# Designing a nanobody against a bacterial cyclophilin-like protein

The starting design is a nanobody that meets its target, a bacterial cyclophilin-like domain-containing protein, with all three binding loops (CDRs) and one framework residue.

Target sequence: MLVLHTMNLIHRPIWMLGSGLFIVSYLGFAGIAWAGSESVQAQNESTQGNIEIVLNVEGQDIVVALEDSATTRDFLSQLPLTLTFEDHNGTEKISYLPRRLSTEGAPDGYDPQVGTFAYYAPWGNLALYYKDFVYSRSLINLGSITSGLEVLSQSPTFTVTITLAD

Starting binder: QVQLQESGGGLVQPGGSLRLSCTASESISSFEAMGWYRQISGKERELVARIDNARGRTDYSDSVKGRFTITRDNTKNTVYLQMNSLKRGDTAVYYCNAWKYEDGVYRDIWGQGTQVTVSS

Backbone model:
């Protein structure tokens, strides 16, 4: 992504997410009484509602959880895609889409972090961040890498097949 | 409301040069990006060159890399396309494009186009 070092400073408050994970110590009479905690964790995970995509790089998978937006829905309408990603600035891998995506409802920029999957609207490219970067005007968040981040740093250029997960 | 006006097109022989200009009706520093696209007869409009507003970074299609140069002059609200070593395949209508974020909406702004004809 060609977003500038000289963009204005972004405050990123440290956010402490307290997920209420309860570990219940119980009597030696195990069994039925504990189904609730496992199902609660499974339900919480499934109720996030995020659509996942898989970026397959020669048999290695990068999994991305997408935000729900007009931009991500437009992106999904083009799948499956085969794209070549190239390193950019030593912070992200980029690839140009065959056409631009909807920008309906998108904010004026985004502060990407390690694992951000984003779209740079003026140039019509996807970006996968493997290092932190500064607030970037016209950058639209699409989602976050949930596994496979290390694949991004293995090669300066790679070809990806992108599909919906499961 | 925002208008882009292209000029500088015309007839040129192969190997020749032309410089296209695109003047905006407002400060180009307010645009996120500007660029040039072209439409070769019978084909879809394609990217030629583009320039990022904040750092002046540029990108070119492979077919023009090394021959064309995009620049801008903020004091004249103008983006230029210097076209050198022109080929018959460069014959097209050339369009200026700008991207702007305004009132919560990104906008594509297009000029009306200028004809470039490369003919021996």
């Amino acid at each position: 992504m060609l977003v500038l070092h000289t963009m204005n400073l972004i405050h990123r408050p440290i956010w402490m997410l307290g997920s209420g994970l309860f570990i219940v110590s119980y009597l030696g009479f195990a069994g039925i009484a504990w189904a609730g905690s496992e199902s609660v964790q499974a339900q919480n995970e499934s109720t996030q509602g995020n659509i996942e995509i898989v970026l397959n790089v020669e048999g290695q998978d990068i999994v991305v959880a997408l935000e729900d937006s007009a931009t991500t829905r437009d992106f999904l309408s083009q799948l499956p895609l085969t794209l070549t990603f190239e390193d950019h600035n030593g912070t992200e891998k980029i690839s140009y889409l065959p056409r631009r995506l909807s920008t309906e409802g998108a904010p004026d920029g985004y502060d990407p972090q390690v694992g951000t999957f984003a779209y740079y609207a003026p140039w019509g490219n996807l970006a996968l961040y493997y290092k932190d970067f500064v607030y970037s005007r016209s950058l639209i968040n699409l989602g976050s890498i949930t596994s496979g981040l290390e694949v991004l740093s293995q090669s300066p250029t790679f070809t990806v097949t992108i599909t919906l997960a499961d | 409301q925002v208008q882009l006006q292209e000029s500088g097109g015309g007839l040129v022989q192969p190997g020749g040069s032309l410089r296209l200009s695109c003047t905006a009706s407002e400060s180009i520093s307010s645009f996120e990006a500007m660029g040039w696209y072209r439409q070769i007869s019978g084909k879809e409009r394609e990217l030629v060159a583009r320039i990022d507003n904040a750092r002046g970074r540029t990108d070119y299609s492979d077919s023009v890399k090394g021959r064309f140069t995009i620049t801008r002059d903020n004091t004249k609200n103008t983006v230029y396309l210097q076209m050198n070593s022109l080929k018959r395949g460069d014959t097209a209508v050339y369009y200026c494009n700008a991207w702007k974020y305004e009132d919560g909406v990104y906008r594509d702004i297009w000029g009306q186009g200028t004809q470039v004809t490369v003919s021996s």

Residues are numbered sequentially along each chain, with no antibody scheme. All structures and outcomes here are computer predictions, not measurements.

In CDR1, Glu32 forms a salt bridge with target Arg137. CDR2 gathers around target Trp123, with Asp52 hydrogen bonding to target Tyr120. In CDR3, Trp99 rests on target Ala121 and Pro122, Tyr101 and Tyr106 cover the loop around target Pro107, and the binder's Asp108 pairs with target Arg100.

Each round makes replacements in the binder and compares the result with the reference, the best design so far.

## Round 1: position 57

Would Arg57 to Phe change how the binder holds the target? No, predicted binding is essentially the same, and the reference stays.

This CDR2 arginine lies against target Trp123. The ring keeps that contact and adds target His88 and Asn89, but binder Tyr106 loses a hydrogen bond, perhaps offsetting the gain.

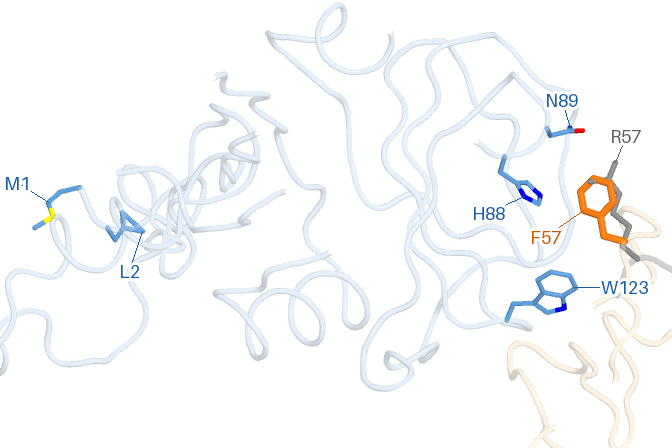
Arg57 to Phe near target His88, Asn89 and Trp123, with the old side chain gray, the new one orange and target residues blue. In every panel, a dashed line is a polar contact in that particular model; a bond that most other predictions lack is treated as absent in the text.

## Round 2: positions 50, 57 and 106

Would Arg50 to Tyr, Arg57 to Asp and Tyr106 to Leu be a step backward? No, the prediction is closer to standing still, so none is kept.

Tyr50 retains packing on target Trp123 but lacks the arginine's bond to its backbone, and Asp57 only grazes the target. Leu106 gives up the tyrosine's hydrogen bonds, touching just target Ser138. The binder shifts, and new contacts from its Leu47 and Tyr101 may compensate.

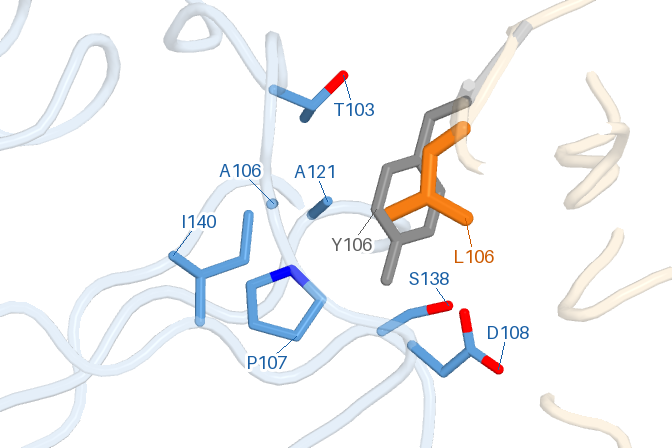
Tyr106 to Leu near target Thr103, Pro107, Asp108 and Ser138.

## Round 3: positions 54, 101 and 108

Does the version with Ala54 to Gly, Tyr101 to Arg and Asp108 to Tyr bind better than the reference? No, it is predicted to be poorer and is dropped.

The model cannot place this variant reliably. Ala54 had no lasting contact, so losing the Tyr101 ring on target Pro107 or the salt bridge to target Arg100 is the likelier cause.

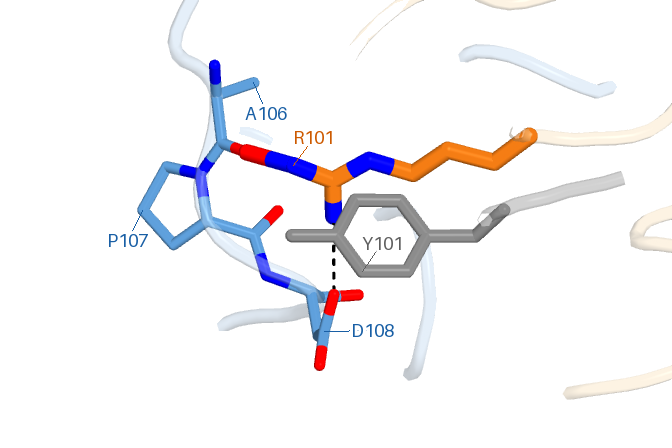
Tyr101 to Arg near target Ala106, Pro107 and Asp108.

## Round 4: positions 32, 54 and 99

Would Glu32 to Asp, Ala54 to Gln and Trp99 to Phe alter binding? Yes, it is predicted to be far stronger, and this becomes the reference.

The shorter Asp32 keeps the salt bridge to target Arg137 and adds a hydrogen bond to target Ser138. Gln54 reaches the backbone of target Tyr135 and Arg137, which alanine's methyl group cannot hydrogen bond to. Phe99 covers less than tryptophan but still sits on target Ala121 and Pro122. The new polar bonds plausibly help, though this round cannot divide the credit.

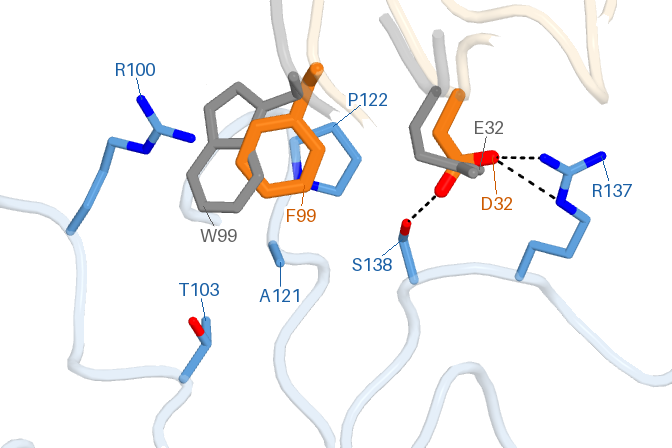
Trp99 to Phe and Glu32 to Asp near target Ala121, Pro122, Arg137 and Ser138.

## Round 5: position 104

Would Gly104 to Ser set the binder back? No, the prediction hardly moves, and the reference stands.

Neither residue makes lasting contact from this CDR3 position, so the added hydroxyl apparently has little to offer.

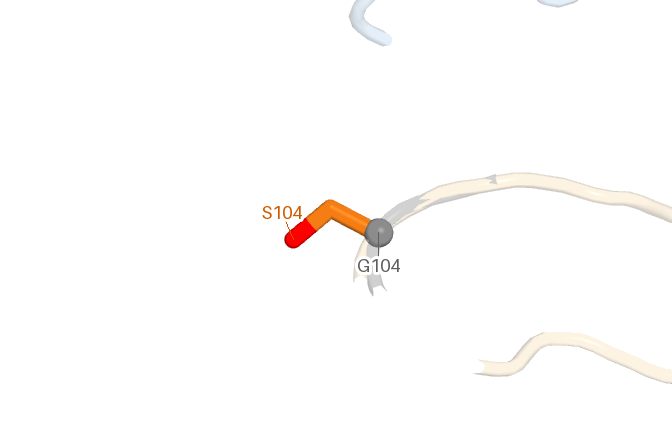
Gly104 to Ser, with no target residue close enough to draw.

## Round 6: position 57

Does Arg57 to Phe make a better binder of the current reference? Yes, predicted binding plainly improves, and it is carried forward.

Arginine here hydrogen bonds to target His88 and touches target Trp123. Phenylalanine instead lies against target His88 and Asn89, which may suit a flat ring better than a flexible, charged chain. The same replacement was neutral in round 1, so its value seems to depend on the surrounding design.

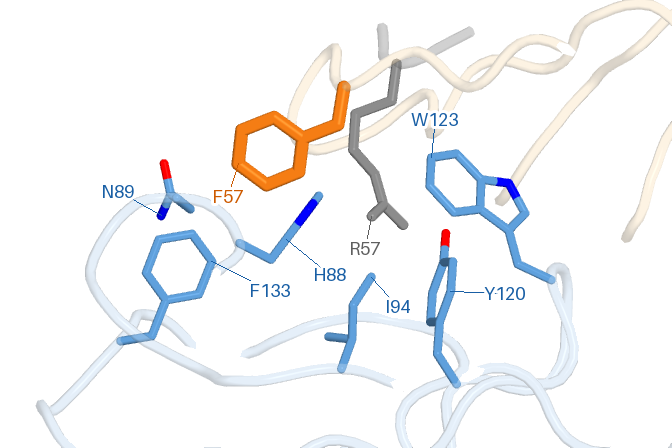
Arg57 to Phe near target His88, Asn89, Trp123 and Phe133.

## Round 7: position 54

Would Gln54 to Ala make any difference? Yes, predicted binding is far weaker, so glutamine stays.

The hydrogen bonds to the backbone of target Tyr135 and Arg137 vanish. The binder shifts, also losing its links to target Tyr120 and Glu92. This single reversal suggests that the glutamine's amide anchors CDR2.

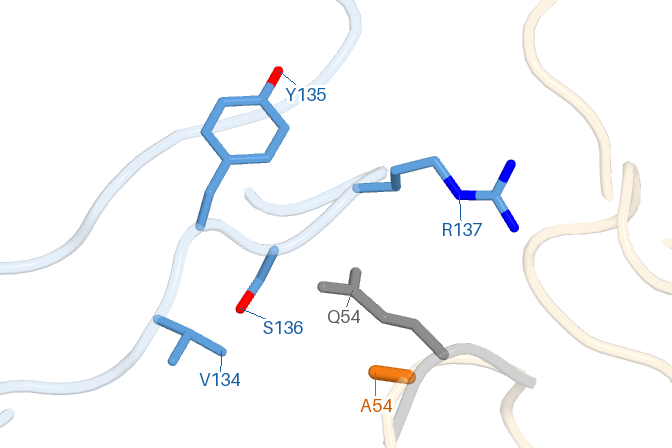
Gln54 to Ala near target Tyr135, Ser136 and Arg137.

## Round 8: position 32

Would Asp32 to Asn be a step backward? Yes, a large one in the prediction, and aspartate is retained.

Asparagine is nearly the same size and still hydrogen bonds to target Arg137 and Ser138, but it cannot form the salt bridge. The negative charge therefore appears to matter.

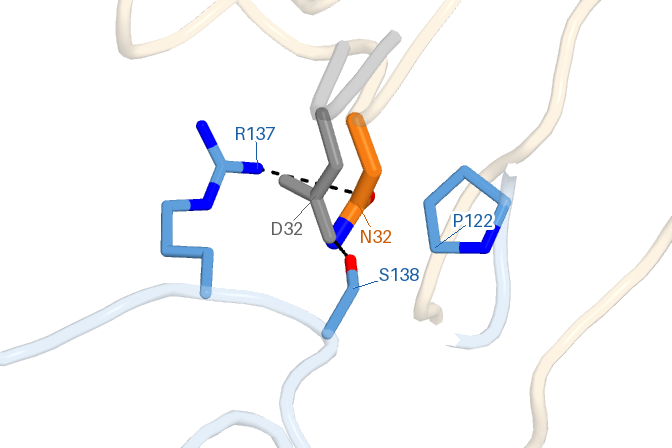
Asp32 to Asn near target Pro122, Arg137 and Ser138.

## Round 9: positions 53, 55 and 104

Is the version with Asn53 to Ile, Arg55 to Phe and Gly104 to Ser a better binder? Yes, it is predicted to be plainly better and becomes the reference.

Arg55 paired with target Glu92 and touched target Phe133. Phe55 trades that salt bridge for broader packing across target Phe133, Val134 and Ser136, and the binder shifts so that Gln54 also presses on target Arg137. Positions 53 and 104 have no lasting contacts before or after. The ring is thus the likeliest contributor, although it is not tested alone.

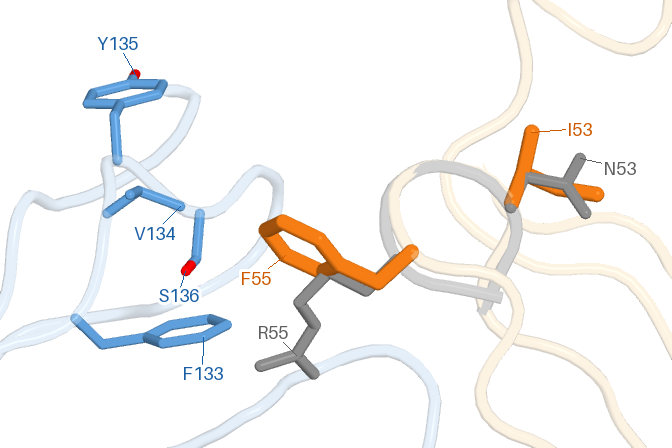
Arg55 to Phe and Asn53 to Ile near target Phe133, Val134 and Ser136, with the old binder laid onto the new pose.

## Round 10: positions 59, 101 and 108

Would Asp59 to Glu, Tyr101 to Trp and Asp108 to Glu affect binding? Yes, it is expected to be much weaker, and all three are discarded.

Glu59 still bonds to target Tyr96, and Trp101 extends its packing to target Ala106. Glu108, however, loses the salt bridge to target Arg100, and the shifted binder brings its own Arg50 near that positive charge. The larger side chains may disturb the fit despite their similar chemistry.

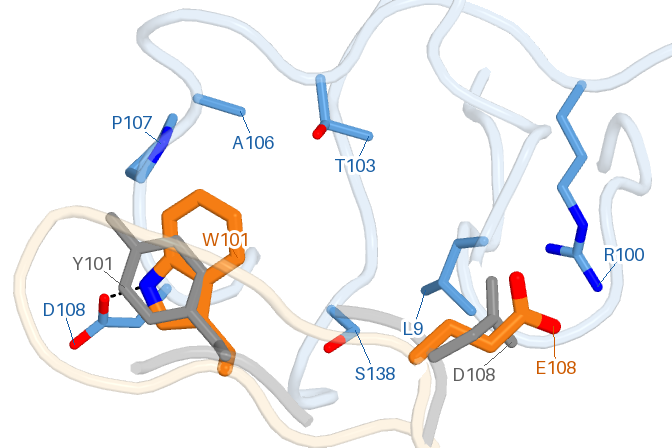
Tyr101 to Trp and Asp108 to Glu near target Arg100, Ala106, Pro107 and Asp108, with the old binder laid onto the new pose.

## Round 11: position 106

Would Tyr106 to Phe cost the binder anything? No, predicted binding holds about level, and the reference keeps its tyrosine.

Without the hydroxyl, the bonds to the backbone of target Pro107 and Asp108 disappear. The ring still packs on target Thr103, Asp108 and Ser138, and binder Tyr101 gains a hydrogen bond, so the hydroxyl looks dispensable.

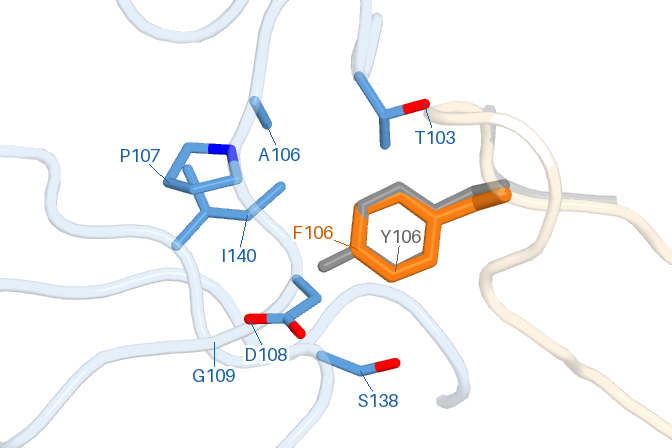
Tyr106 to Phe near target Thr103, Pro107, Asp108 and Ser138.

## Round 12: positions 52, 55 and 58

Do Asp52 to Pro, Phe55 to Ile and Thr58 to Ala give a better binder? No, a far poorer one by prediction, which is set aside.

Pro52 touches target Trp123 but cannot keep the hydrogen bond to target Tyr120. Ile55 loses the ring's packing around target Phe133, and Ala58 gives up a marginal contact. The binder shifts and CDR1 loosens from target Arg137. Either of the first two replacements could be responsible.

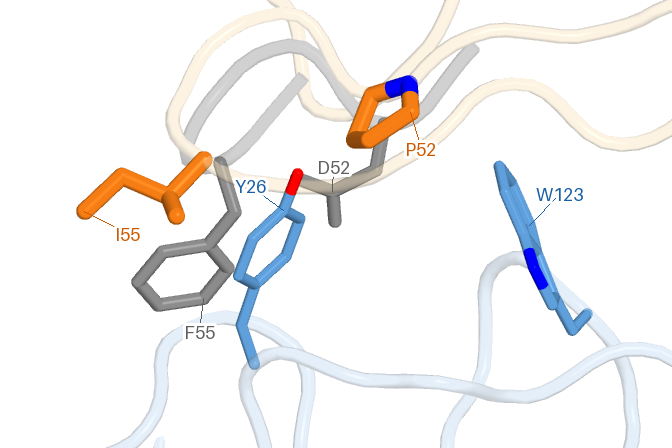
Phe55 to Ile and Asp52 to Pro with target Tyr26 and Trp123, the old binder laid onto the new pose.

## Round 13: positions 51, 101 and 106

Would Ile51 to Gln, Tyr101 to Glu and Tyr106 to Ile change binding? Yes, it weakens greatly in the model, so the reference stands.

Position 51 only brushes target Trp123 either way. With both CDR3 tyrosines gone, Glu101 reaches just target Thr103 and Ile106 scarcely meets it. The shifted binder also brings its Asp103 near target Asp108. Lost aromatic packing and charge repulsion may both contribute.

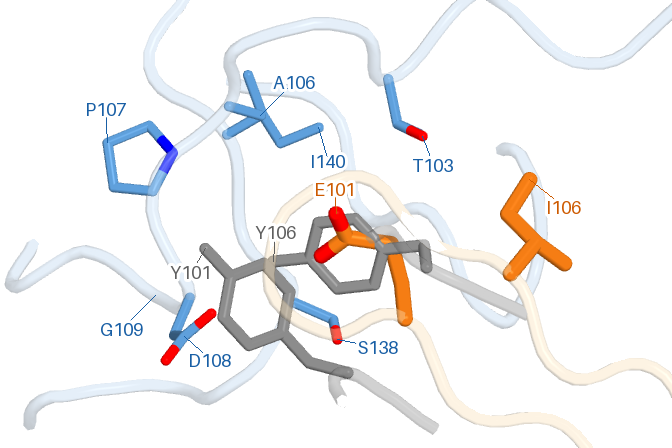
Tyr106 to Ile and Tyr101 to Glu near target Thr103, Pro107 and Asp108.

## Round 14: positions 32, 59 and 106

Would Asp32 to Asn, Asp59 to Thr and Tyr106 to Phe be a setback? Yes, predicted binding worsens sharply, and none is kept.

Asn32 loses the salt bridge to target Arg137, and Thr59 the hydrogen bond to target Tyr96. Phe106 still packs widely, but the binder shifts and Phe57 leaves target His88 and Asn89. Rounds 8 and 11 point toward Asn32 more than Phe106, leaving the share of Thr59 unknown.

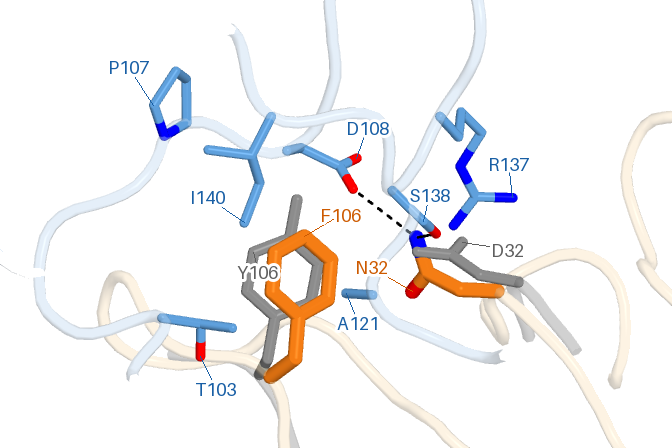
Tyr106 to Phe and Asp32 to Asn near target Thr103, Asp108, Arg137 and Ser138.

## Round 15: positions 31, 52 and 57

Does the version with Phe31 to His, Asp52 to Thr and Phe57 to Ile outdo the reference? No, it is predicted to bind far less well and is dropped.

His31 loses the backbone hydrogen bond to target Arg137. Thr52 touches target Tyr120 without bonding to it, and Ile57 keeps target His88 but leaves target Asn89 and Phe133. The binder shifts, and the loss cannot be assigned to one replacement.

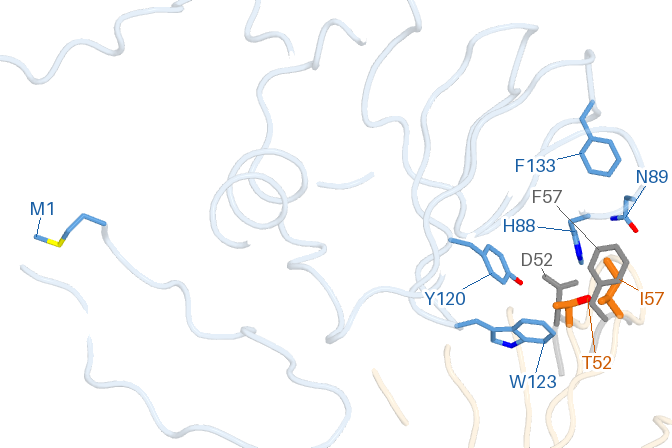
Phe57 to Ile and Asp52 to Thr near target His88, Asn89, Tyr120 and Trp123.

## Round 16: position 52

Would Asp52 to Phe change how strongly the binder binds? Yes, the predicted binding is far weaker, so aspartate stays.

The hydrogen bond to target Tyr120 is lost, and the binder adopts a different pose with the ring on target Tyr96 and Trp123. Together with the proline and threonine variants, this suggests the site needs a compact, well-placed hydrogen bond acceptor.

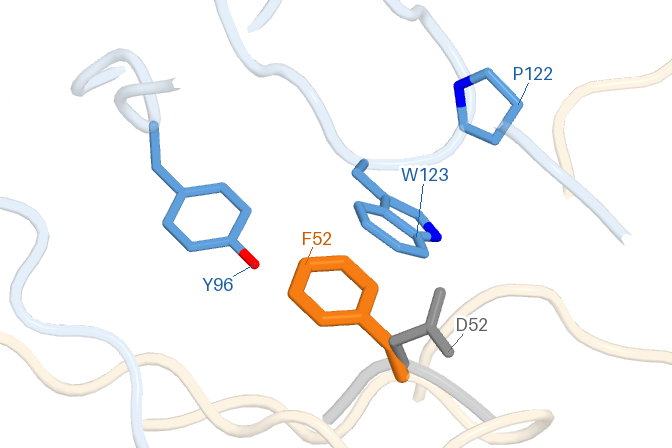
Asp52 to Phe near target Tyr96, Pro122 and Trp123, with the old binder laid onto the new pose.

## Round 17: positions 51, 106 and 108

Would Ile51 to Asp, Tyr106 to Leu and Asp108 to Ser move the binder backward? Yes, a long way in the prediction, and the reference is unchanged.

No dependable pose emerges, so contacts cannot explain the result. Ser108 lacks the charge to pair with target Arg100, Leu106 lacks the ring, and Asp51 puts a charge where nanobodies usually bury a hydrophobic side chain.

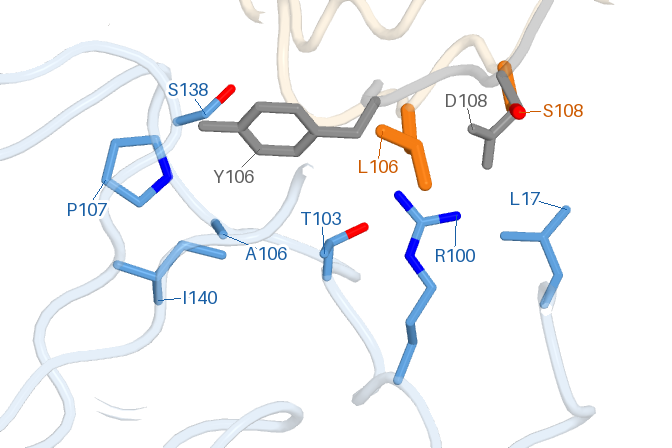
Tyr106 to Leu and Asp108 to Ser near target Arg100, Thr103 and Pro107, with the variant laid onto the earlier design's pose.

## What this target wants

The best design comes from round 9, with a confidently modelled interface and far better predicted binding than the start. It carries Asp32, Ile53, Gln54, Phe55, Phe57, Phe99 and Ser104.

Its sequence: QVQLQESGGGLVQPGGSLRLSCTASESISSFDAMGWYRQISGKERELVARIDIQFGFTDYSDSVKGRFTITRDNTKNTVYLQMNSLKRGDTAVYYCNAFKYEDSVYRDIWGQGTQVTVSS

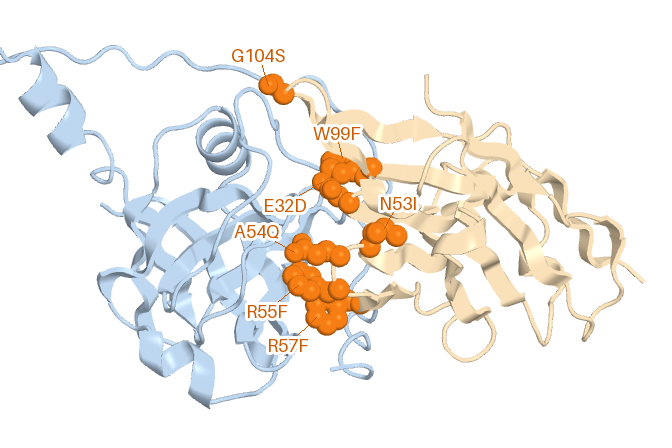
The whole final complex, with the target pale blue, the binder pale orange and side chains that differ from the start as orange spheres.

The predictions most clearly favor three polar anchors on the binder: negatively charged Asp32 against target Arg137, Gln54 on the backbone of the same loop, and Asp52 bonded to target Tyr120. The backbone of binder residues 29 to 31 also holds target Arg137.

Around these, they favor aromatic rings: Phe57 on target His88 and Asn89 and, less directly tested, Phe55 by target Phe133, Phe99 on target Pro122 and Tyr101 on target Pro107. Binder position 106 accepts tyrosine or phenylalanine. The binder's Asp108 opposite target Arg100 and Asp59 at target Tyr96 look worth keeping, though neither is replaced alone.

The predictions argue against neutralizing binder position 32, trimming 54 to alanine, putting bulk at 52, or removing both CDR3 tyrosines together. Extra packing is unlikely to pay when it costs one of the polar anchors.